Client: My target is a 2Fe-2S ferredoxin from Pirellulaceae: MKDDAGARKSAAESPADRSGADRLAPLPKPDLKSARSRSKKLGLGPGQKVILMCMDRKTAKCASGKEMAAAWKHLKSRMKQWGLKSSKSNDSVRAMRVAVGCIGVCRGGPIMAVMPDGLWYGSCTPQVIDRILKEHVIDGRPVTSHLISPIDLA

The starting design is a 91-residue minibinder: SDKELDKYSEDDTPKDVIKKMVMLLLNYRFFVARKDDPESQLPIRVLGDAFENQYNLFKRKAKKSKEDTSEYEEFAEELLEQYLKLKKEVQ

This is the structural model for those sequences.
Amino acid sequence: MKDDAGARKSAAESPADRSGADRLAPLPKPDLKSARSRSKKLGLGPGQKVILMCMDRKTAKCASGKEMAAAWKHLKSRMKQWGLKSSKSNDSVRAMRVAVGCIGVCRGGPIMAVMPDGLWYGSCTPQVIDRILKEHVIDGRPVTSHLISPIDLA
Amino acid sequence: SDKELDKYSEDDTPKDVIKKMVMLLLNYRFFVARKDDPESQLPIRVLGDAFENQYNLFKRKAKKSKEDTSEYEEFAEELLEQYLKLKKEVQ
């Protein structure tokens, strides 16, 4: 009995469709309309990054005003071009940019941070901004060569 | 004052500023909850300053708006109230 068999049939027929995690009894259907509406107003949902950019134009201590303005303009344009500001929920990554004043570093600008991750970047030229957006914001991998905080990741 | 940053929000409507306030507040809360971590101190300061800047910007934009912004103004005051409670935890 080695069975010619050629037990030829089994693989095609059955994914074992039963798991020990088969669903328990269905839950009652809740009424969540009001909570869902408030959730949208509060922005609860998949992680949205907040990008902070230091725009200290008058002192030029972090970078020249021209460099800072170019960085902001590039960030704005690229976020639009790459659809990072979408408020429509699907599973795409979303980001928001906010200009902030001097943070006290005063060197190595333009300076940009990604929240809630808590990572701060220096020398944020347009090229570096593209790498941060693509590698960190979209793919979740910090651009460690340009981190100024946390230092132990640099 | 913080009016120097308004030019970077020229195209923001009062509603757009509200959305920024919400996200800044959520991130502020995140770091305030972790205030014992030394790495939270810079985010707490910067996000708090940014929230206050955006609240003041909202007030200026709502004042200039030709449309009724009463509902957004009430919401902005709710957000400010929650922010101020969190700020007390780190003072």
């Amino acid at each position: 009995m080695k069975d010619d068999a050629g037990a030829r049939k089994s693989a095609a027929e059955s994914p074992a469709d039963r798991s020990g995690a088969d669903r328990l009894a269905p839950l009652p259907k809740p009424d969540l309309k009001s909570a869902r509406s408030r959730s949208k107003k509060l922005g609860l949902g998949p992680g949205q990054k907040v990008i902070l950019m230091c725009m200290d134009r008058k002192t030029a201590k972090c970078a020249s005003g021209k460099e800072m303005a170019a960085a902001w303009k590039h960030l704005k344009s690229r976020m639009k071009q790459w659809g990072l500001k979408s408020s429509k929920s699907n599973d795409s990554v979303r980001a928001m940019r906010v200009a902030v004043g001097c943070i006290g570093v005063c060197r190595g600008g333009p300076i940009m941070a990604v929240m809630p991750d808590g990572l701060w970047y220096g020398s944020c030229t347009p090229q570096v901004i593209d790498r941060i957006l693509k590698e960190h914001v979209i793919d979740g991998r910090p651009v460690t060569s340009h981190l100024i905080s946390p230092i132990d990741l640099a | 004052s913080d009016k120097e940053l308004d030019k970077y929000s020229e195209d923001d409507t009062p509603k757009d500023v509200i959305k920024k306030m919400v996200m800044l507040l959520l991130n502020y809360r995140f770091f305030v909850a972790r205030k014992d971590d030394p790495e939270s101190q810079l985010p707490i300061r910067v996000l708090g300053d940014a929230f206050e800047n955006q609240y003041n910007l909202f007030k200026r934009k709502a004042k200039k708006s030709k449309e009724d912004t009463s509902e957004y103004e009430e919401f902005a005051e709710e957000l400010l109230e929650q922010y101020l409670k969190l700020k007390k935890e780190v003072q």

How does it sit?

Consultant: All structures and binding outcomes here are computed predictions, not measurements. The binder's second and third helices cover a largely hydrophobic surface, including target Val50, Leu52, Met96, Val98, Met115 and Trp120. From the first helix, Leu5 and Tyr8 meet the target around Ala99, while binder Asp11 forms a salt bridge with target Lys76. Each variant is compared with the parent sequence, the best design so far.

Client: Where does tyrosine 8 to aspartate land relative to the parent sequence?

Consultant: Far below it, as modelled. The ring rests against target Met55, Trp72 and Ala99. Aspartate instead hydrogen-bonds to Trp72 and pairs with target Lys76 and Arg97, while binder Asp11 loses its salt bridge. Polar contacts apparently cannot replace the aromatic packing.

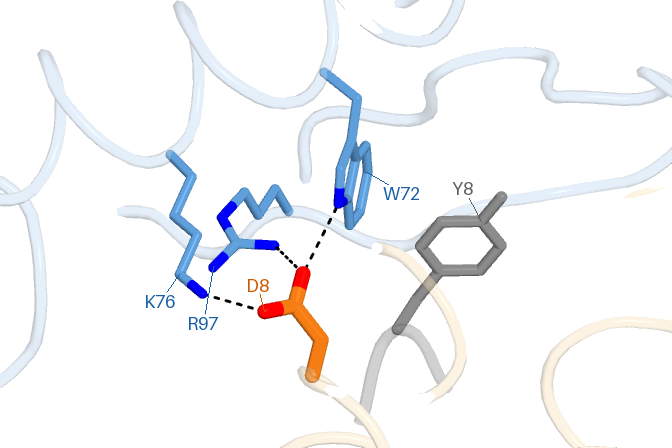
Tyrosine 8 (gray) to aspartate (orange), with target Trp72, Lys76 and Arg97 (blue) and the old binder overlaid on the new pose. The close-ups each come from a single predicted structure, whose polar contacts are dashed; the description keeps to bonds found in a majority of the models.

Client: What happens to binding with asparagine 27 to isoleucine?

Consultant: Predicted binding stays about level. This second-helix position keeps target Pro116 and adds Val50 and Met115, but binder Leu24 and Phe31 lose contacts, possibly cancelling the gain.

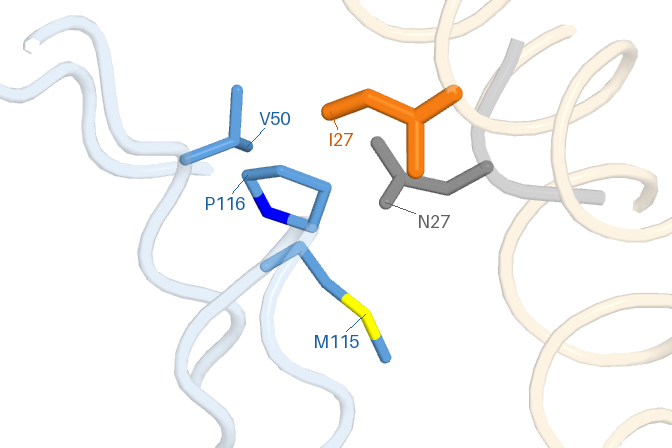
Asparagine 27 to isoleucine, with target Val50, Met115 and Pro116.

Client: True or false: serine 9 to aspartate boosts affinity.

Consultant: False; computed affinity is about the same. Neither side chain at this first-helix position steadily touches the target, and a new contact between binder Pro43 and target Trp120 brings no evident benefit.

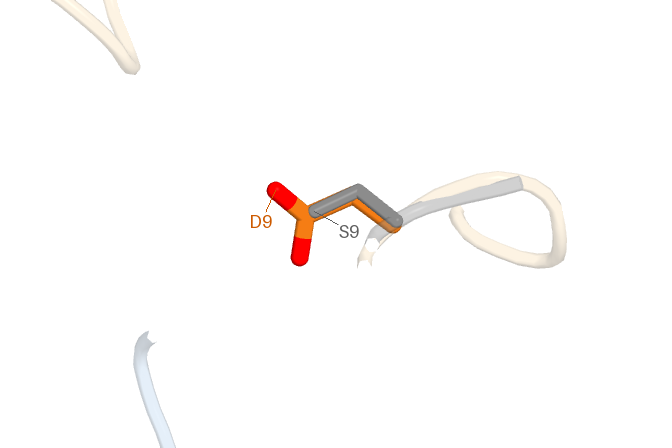
Serine 9 to aspartate, with no target residue close enough to draw.

Client: Does the aspartate 11 to glutamate variant bind more or less avidly?

Consultant: About equally, by prediction. Either acid reaches target Lys76 from this loop, so the salt bridge seems to tolerate the extra length.

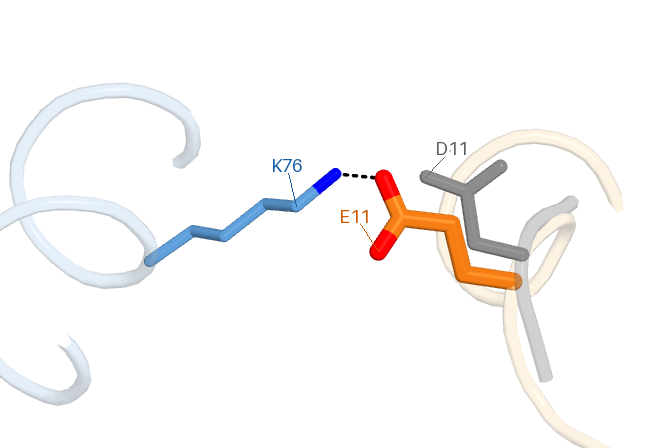
Aspartate 11 to glutamate, with target Lys76.

Client: Where does methionine 23 to glutamine land?

Consultant: On par, in the predictions. This second-helix residue keeps target Gln48 and Met96, and trades packing against Val50 for a hydrogen bond to the target backbone at Gly43, apparently an even exchange.

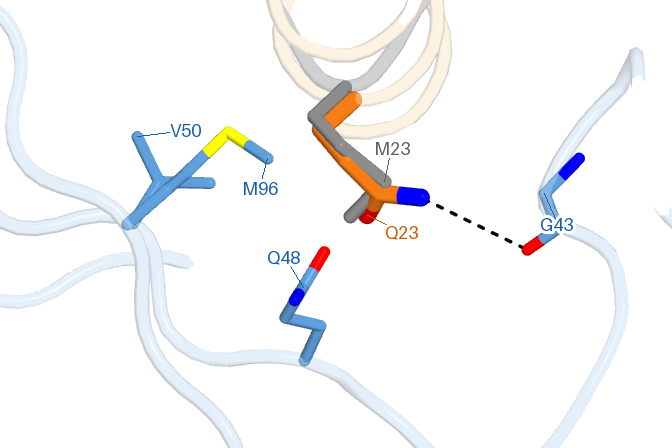
Methionine 23 to glutamine, with target Gly43, Gln48, Val50 and Met96.

Client: Suppose the edit is leucine 24 to alanine. What happens?

Consultant: Expected binding falls sharply. Leucine, on the second helix, lies against target Val98. The variant cannot be placed reliably, so its contacts are unknown; alanine may leave a hollow at the interface or within the binder.

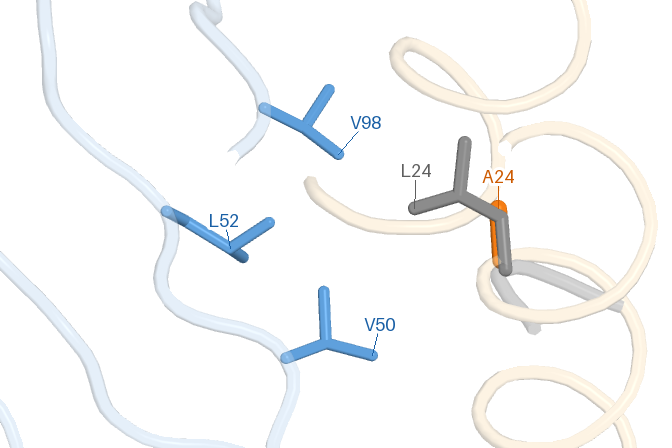
Leucine 24 to alanine, overlaid on the earlier pose, with target Val50, Leu52 and Val98.

Client: True or false: asparagine 27 to threonine raises affinity.

Consultant: False; predicted affinity goes down. Threonine retains target Pro116 and adds Met115, so the contacts do not explain the decline.

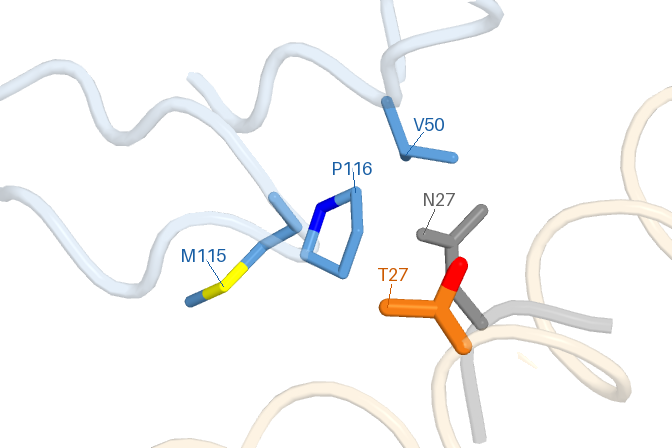
Asparagine 27 to threonine, with target Val50, Met115 and Pro116.

Client: Is binding tighter or weaker with phenylalanine 31 to leucine?

Consultant: Weaker, as modelled. The ring reaches from the second helix to target Met115 and Pro116, whereas leucine only grazes Met115. Binder Leu42 and Pro43 also lose contacts, suggesting that the ring helps seat the third helix.

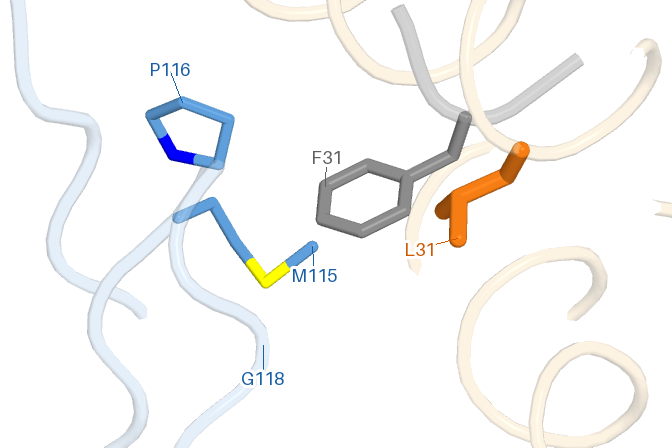
Phenylalanine 31 to leucine, with target Met115, Pro116 and Gly118.

Client: Where does asparagine 27 to methionine stand against the parent sequence?

Consultant: Below it, by prediction. Methionine adds target Val50 and Met115 to Pro116, but binder Met23 loses Val50. The two methionines may compete for space.

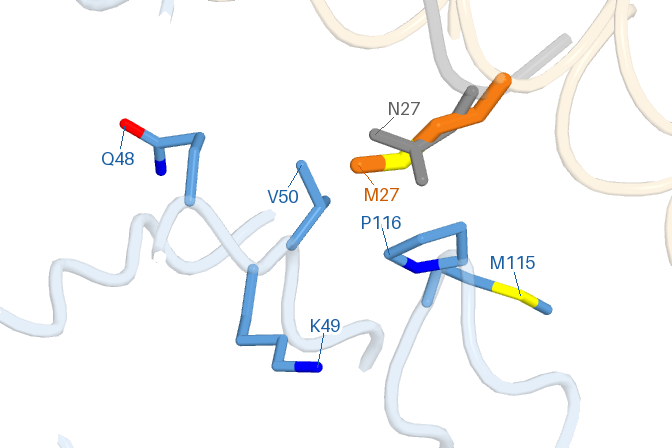
Asparagine 27 to methionine, with target residues including Val50, Met115 and Pro116.

Client: What does lysine 7 to proline do to binding?

Consultant: Computed binding drops steeply. Neither residue holds a steady target contact, but binder Leu5 comes away from target Ala99 and Val100. Proline lacks the backbone hydrogen-bond donor that helices use, and probably distorts the first helix.

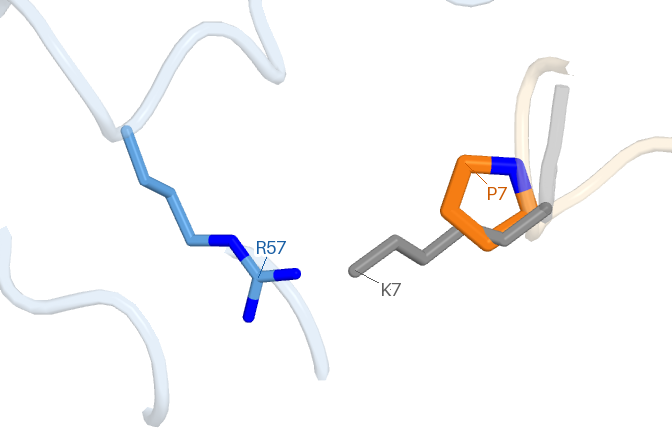
Lysine 7 to proline, with target Arg57.

Client: True or false: glutamate 71 to lysine boosts affinity.

Consultant: True, predicted affinity goes up, and this variant becomes the parent sequence. Neither residue at this fourth-helix position steadily touches the target, so contacts offer no explanation. Reversing the charge might act at longer range or on the binder's own fold.

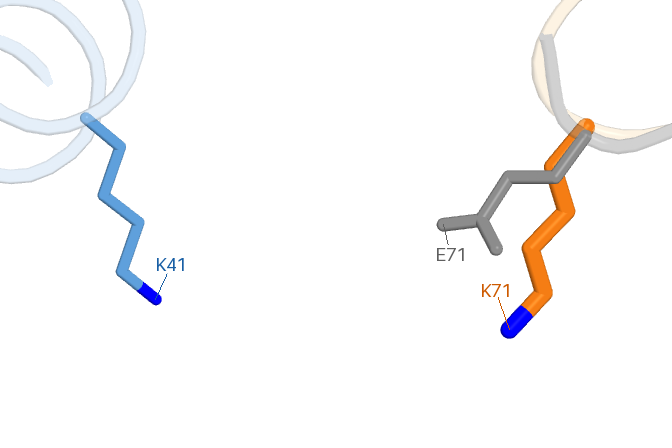
Glutamate 71 to lysine, with target Lys41.

Client: With binder Lys71 in place, does the phenylalanine 31 to leucine variant bind more or less avidly?

Consultant: Much less avidly, the predictions say. Leucine again gives up target Pro116 and only brushes Met115, while binder Leu24 and Leu42 lose target Val98 and Trp120, respectively. The ring seems to matter in both backgrounds.

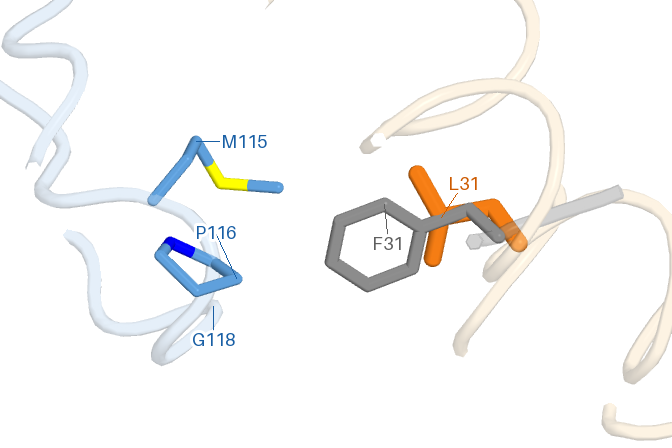
Phenylalanine 31 to leucine, beside target Met115, Pro116 and Gly118.

Client: Where does leucine 47 to phenylalanine land?

Consultant: Far below the parent sequence, as computed. This third-helix residue keeps target Leu52 and picks up Met115, but binder Lys20, Met23 and Pro43 all lose packing. The ring is probably too bulky for its neighbors to settle.

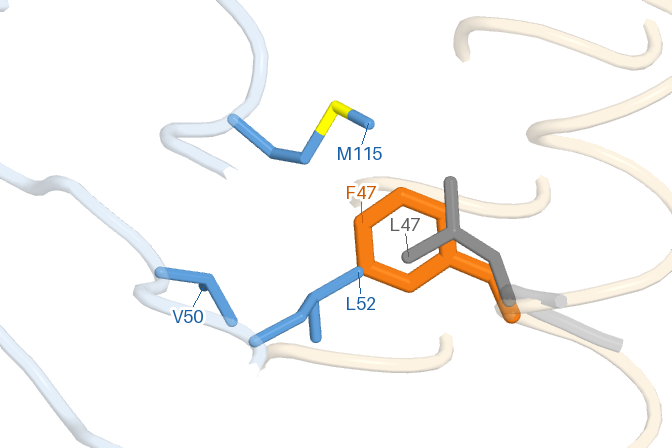
Leucine 47 to phenylalanine, with target Val50, Leu52 and Met115.

Client: What happens with lysine 7 to glutamate?

Consultant: Modelled binding stays roughly put. In the current parent sequence, this lysine lies near the similarly charged target Arg57. Glutamate makes a salt bridge there instead, but exposure to water may leave it worth little.

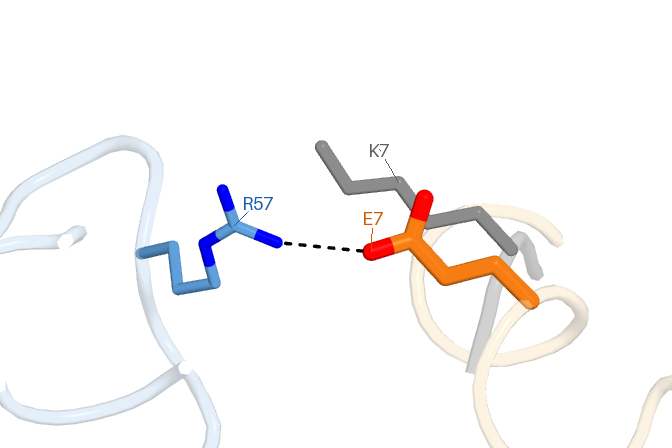
Lysine 7 to glutamate, with target Arg57.

Client: True or false: asparagine 27 to phenylalanine increases affinity.

Consultant: False; expected affinity falls a long way. The ring adds target Val50 and Met115 to Pro116, but binder Met23, Leu24 and Leu47 lose target Val50, Val98 and Leu52, respectively. Despite new contacts elsewhere, it appears to crowd the existing packing.

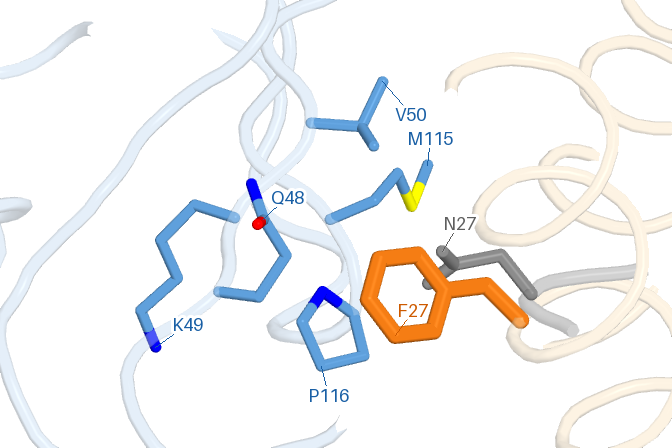
Asparagine 27 to phenylalanine, with target residues including Val50, Met115 and Pro116.

Client: Does arginine 34 to lysine make binding more or less avid?

Consultant: Neither, by prediction. The edit preserves the positive charge at a second-helix position with no lasting target contact before or after.

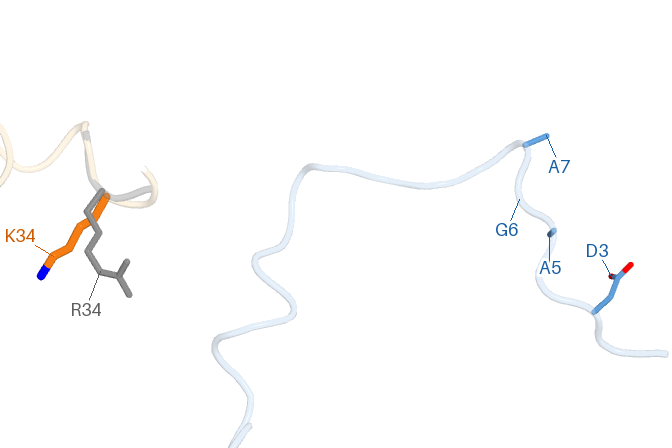
Arginine 34 to lysine, with target Asp3, Ala5, Gly6 and Ala7.

Client: Where does tyrosine 8 to tryptophan come out?

Consultant: About on par, as modelled. Tryptophan keeps target Met55, Trp72 and Ala99 and adds Ala69, while binder Leu5 loses Ala99. Either aromatic side chain seems to supply what aspartate cannot.

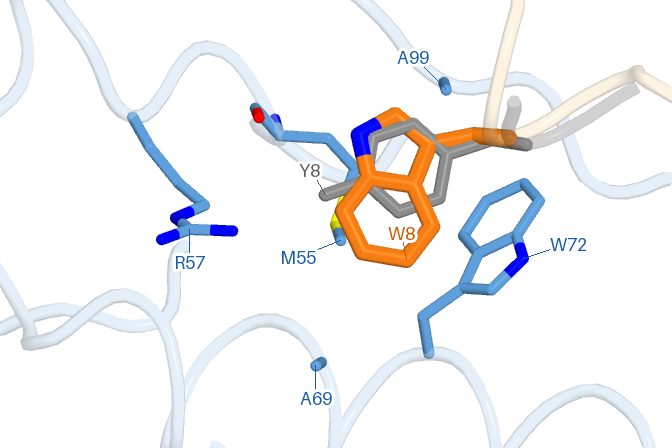
Tyrosine 8 to tryptophan, with target Met55, Arg57, Ala69, Trp72 and Ala99.

Client: What happens to binding with arginine 29 to glutamate?

Consultant: Predicted binding increases, and the edit is kept. Arginine has no steady target contact, whereas glutamate rests against target Leu32, as does its second-helix neighbor Leu25. Binder Glu39 and Leu47 also gain target Pro150 and Met115, though binder Met23 loses target Val50. The new glutamate forms no salt bridge with the target, so the benefit may come from better seating.

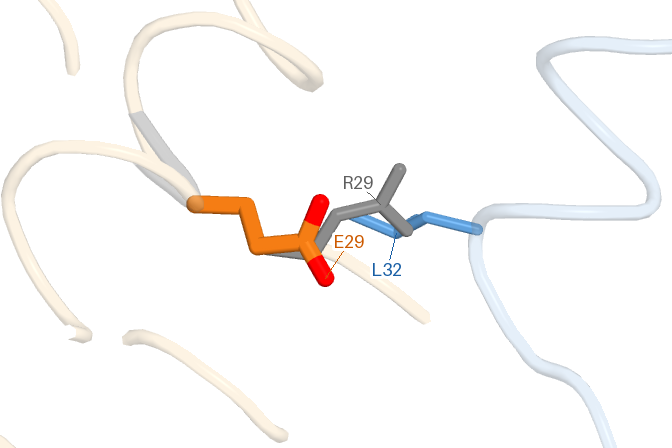
Arginine 29 to glutamate, with target Leu32 and the old binder overlaid on the new pose.

Client: Which design is best overall?

Consultant: The one combining glutamate 71 to lysine with arginine 29 to glutamate. Its predicted binding is far better than the starting design's, and its interface is modelled with confidence: SDKELDKYSEDDTPKDVIKKMVMLLLNYEFFVARKDDPESQLPIRVLGDAFENQYNLFKRKAKKSKEDTSKYEEFAEELLEQYLKLKKEVQ

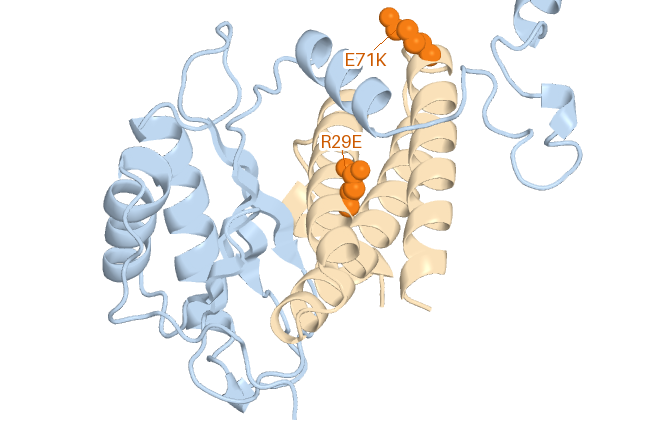
The final complex, with the target pale blue, the binder pale orange and the changed side chains, Glu29 and Lys71, as orange spheres.

Client: So what does this target want from a binder?

Consultant: The predictions favor well-fitted hydrophobic packing: an aromatic residue at binder position 8 against target Met55, Trp72 and Ala99, phenylalanine at 31 against target Met115 and Pro116, and leucine at 47 against target Leu52. Leucine is also favored over alanine at 24, although its direct contact comes and goes. Binder Leu5 and Val46 extend the packing, but no variant tests them.

At binder position 27, asparagine or isoleucine does better than threonine, methionine or phenylalanine. Position 11 accepts either acid, and 23 takes methionine or glutamine. Beyond that patch, the predictions favor glutamate at 29 and lysine at 71. They argue against proline at 7, trimming the hydrophobic anchors, enlarging 47 to a ring, and assuming that an added contact or salt bridge makes a better design.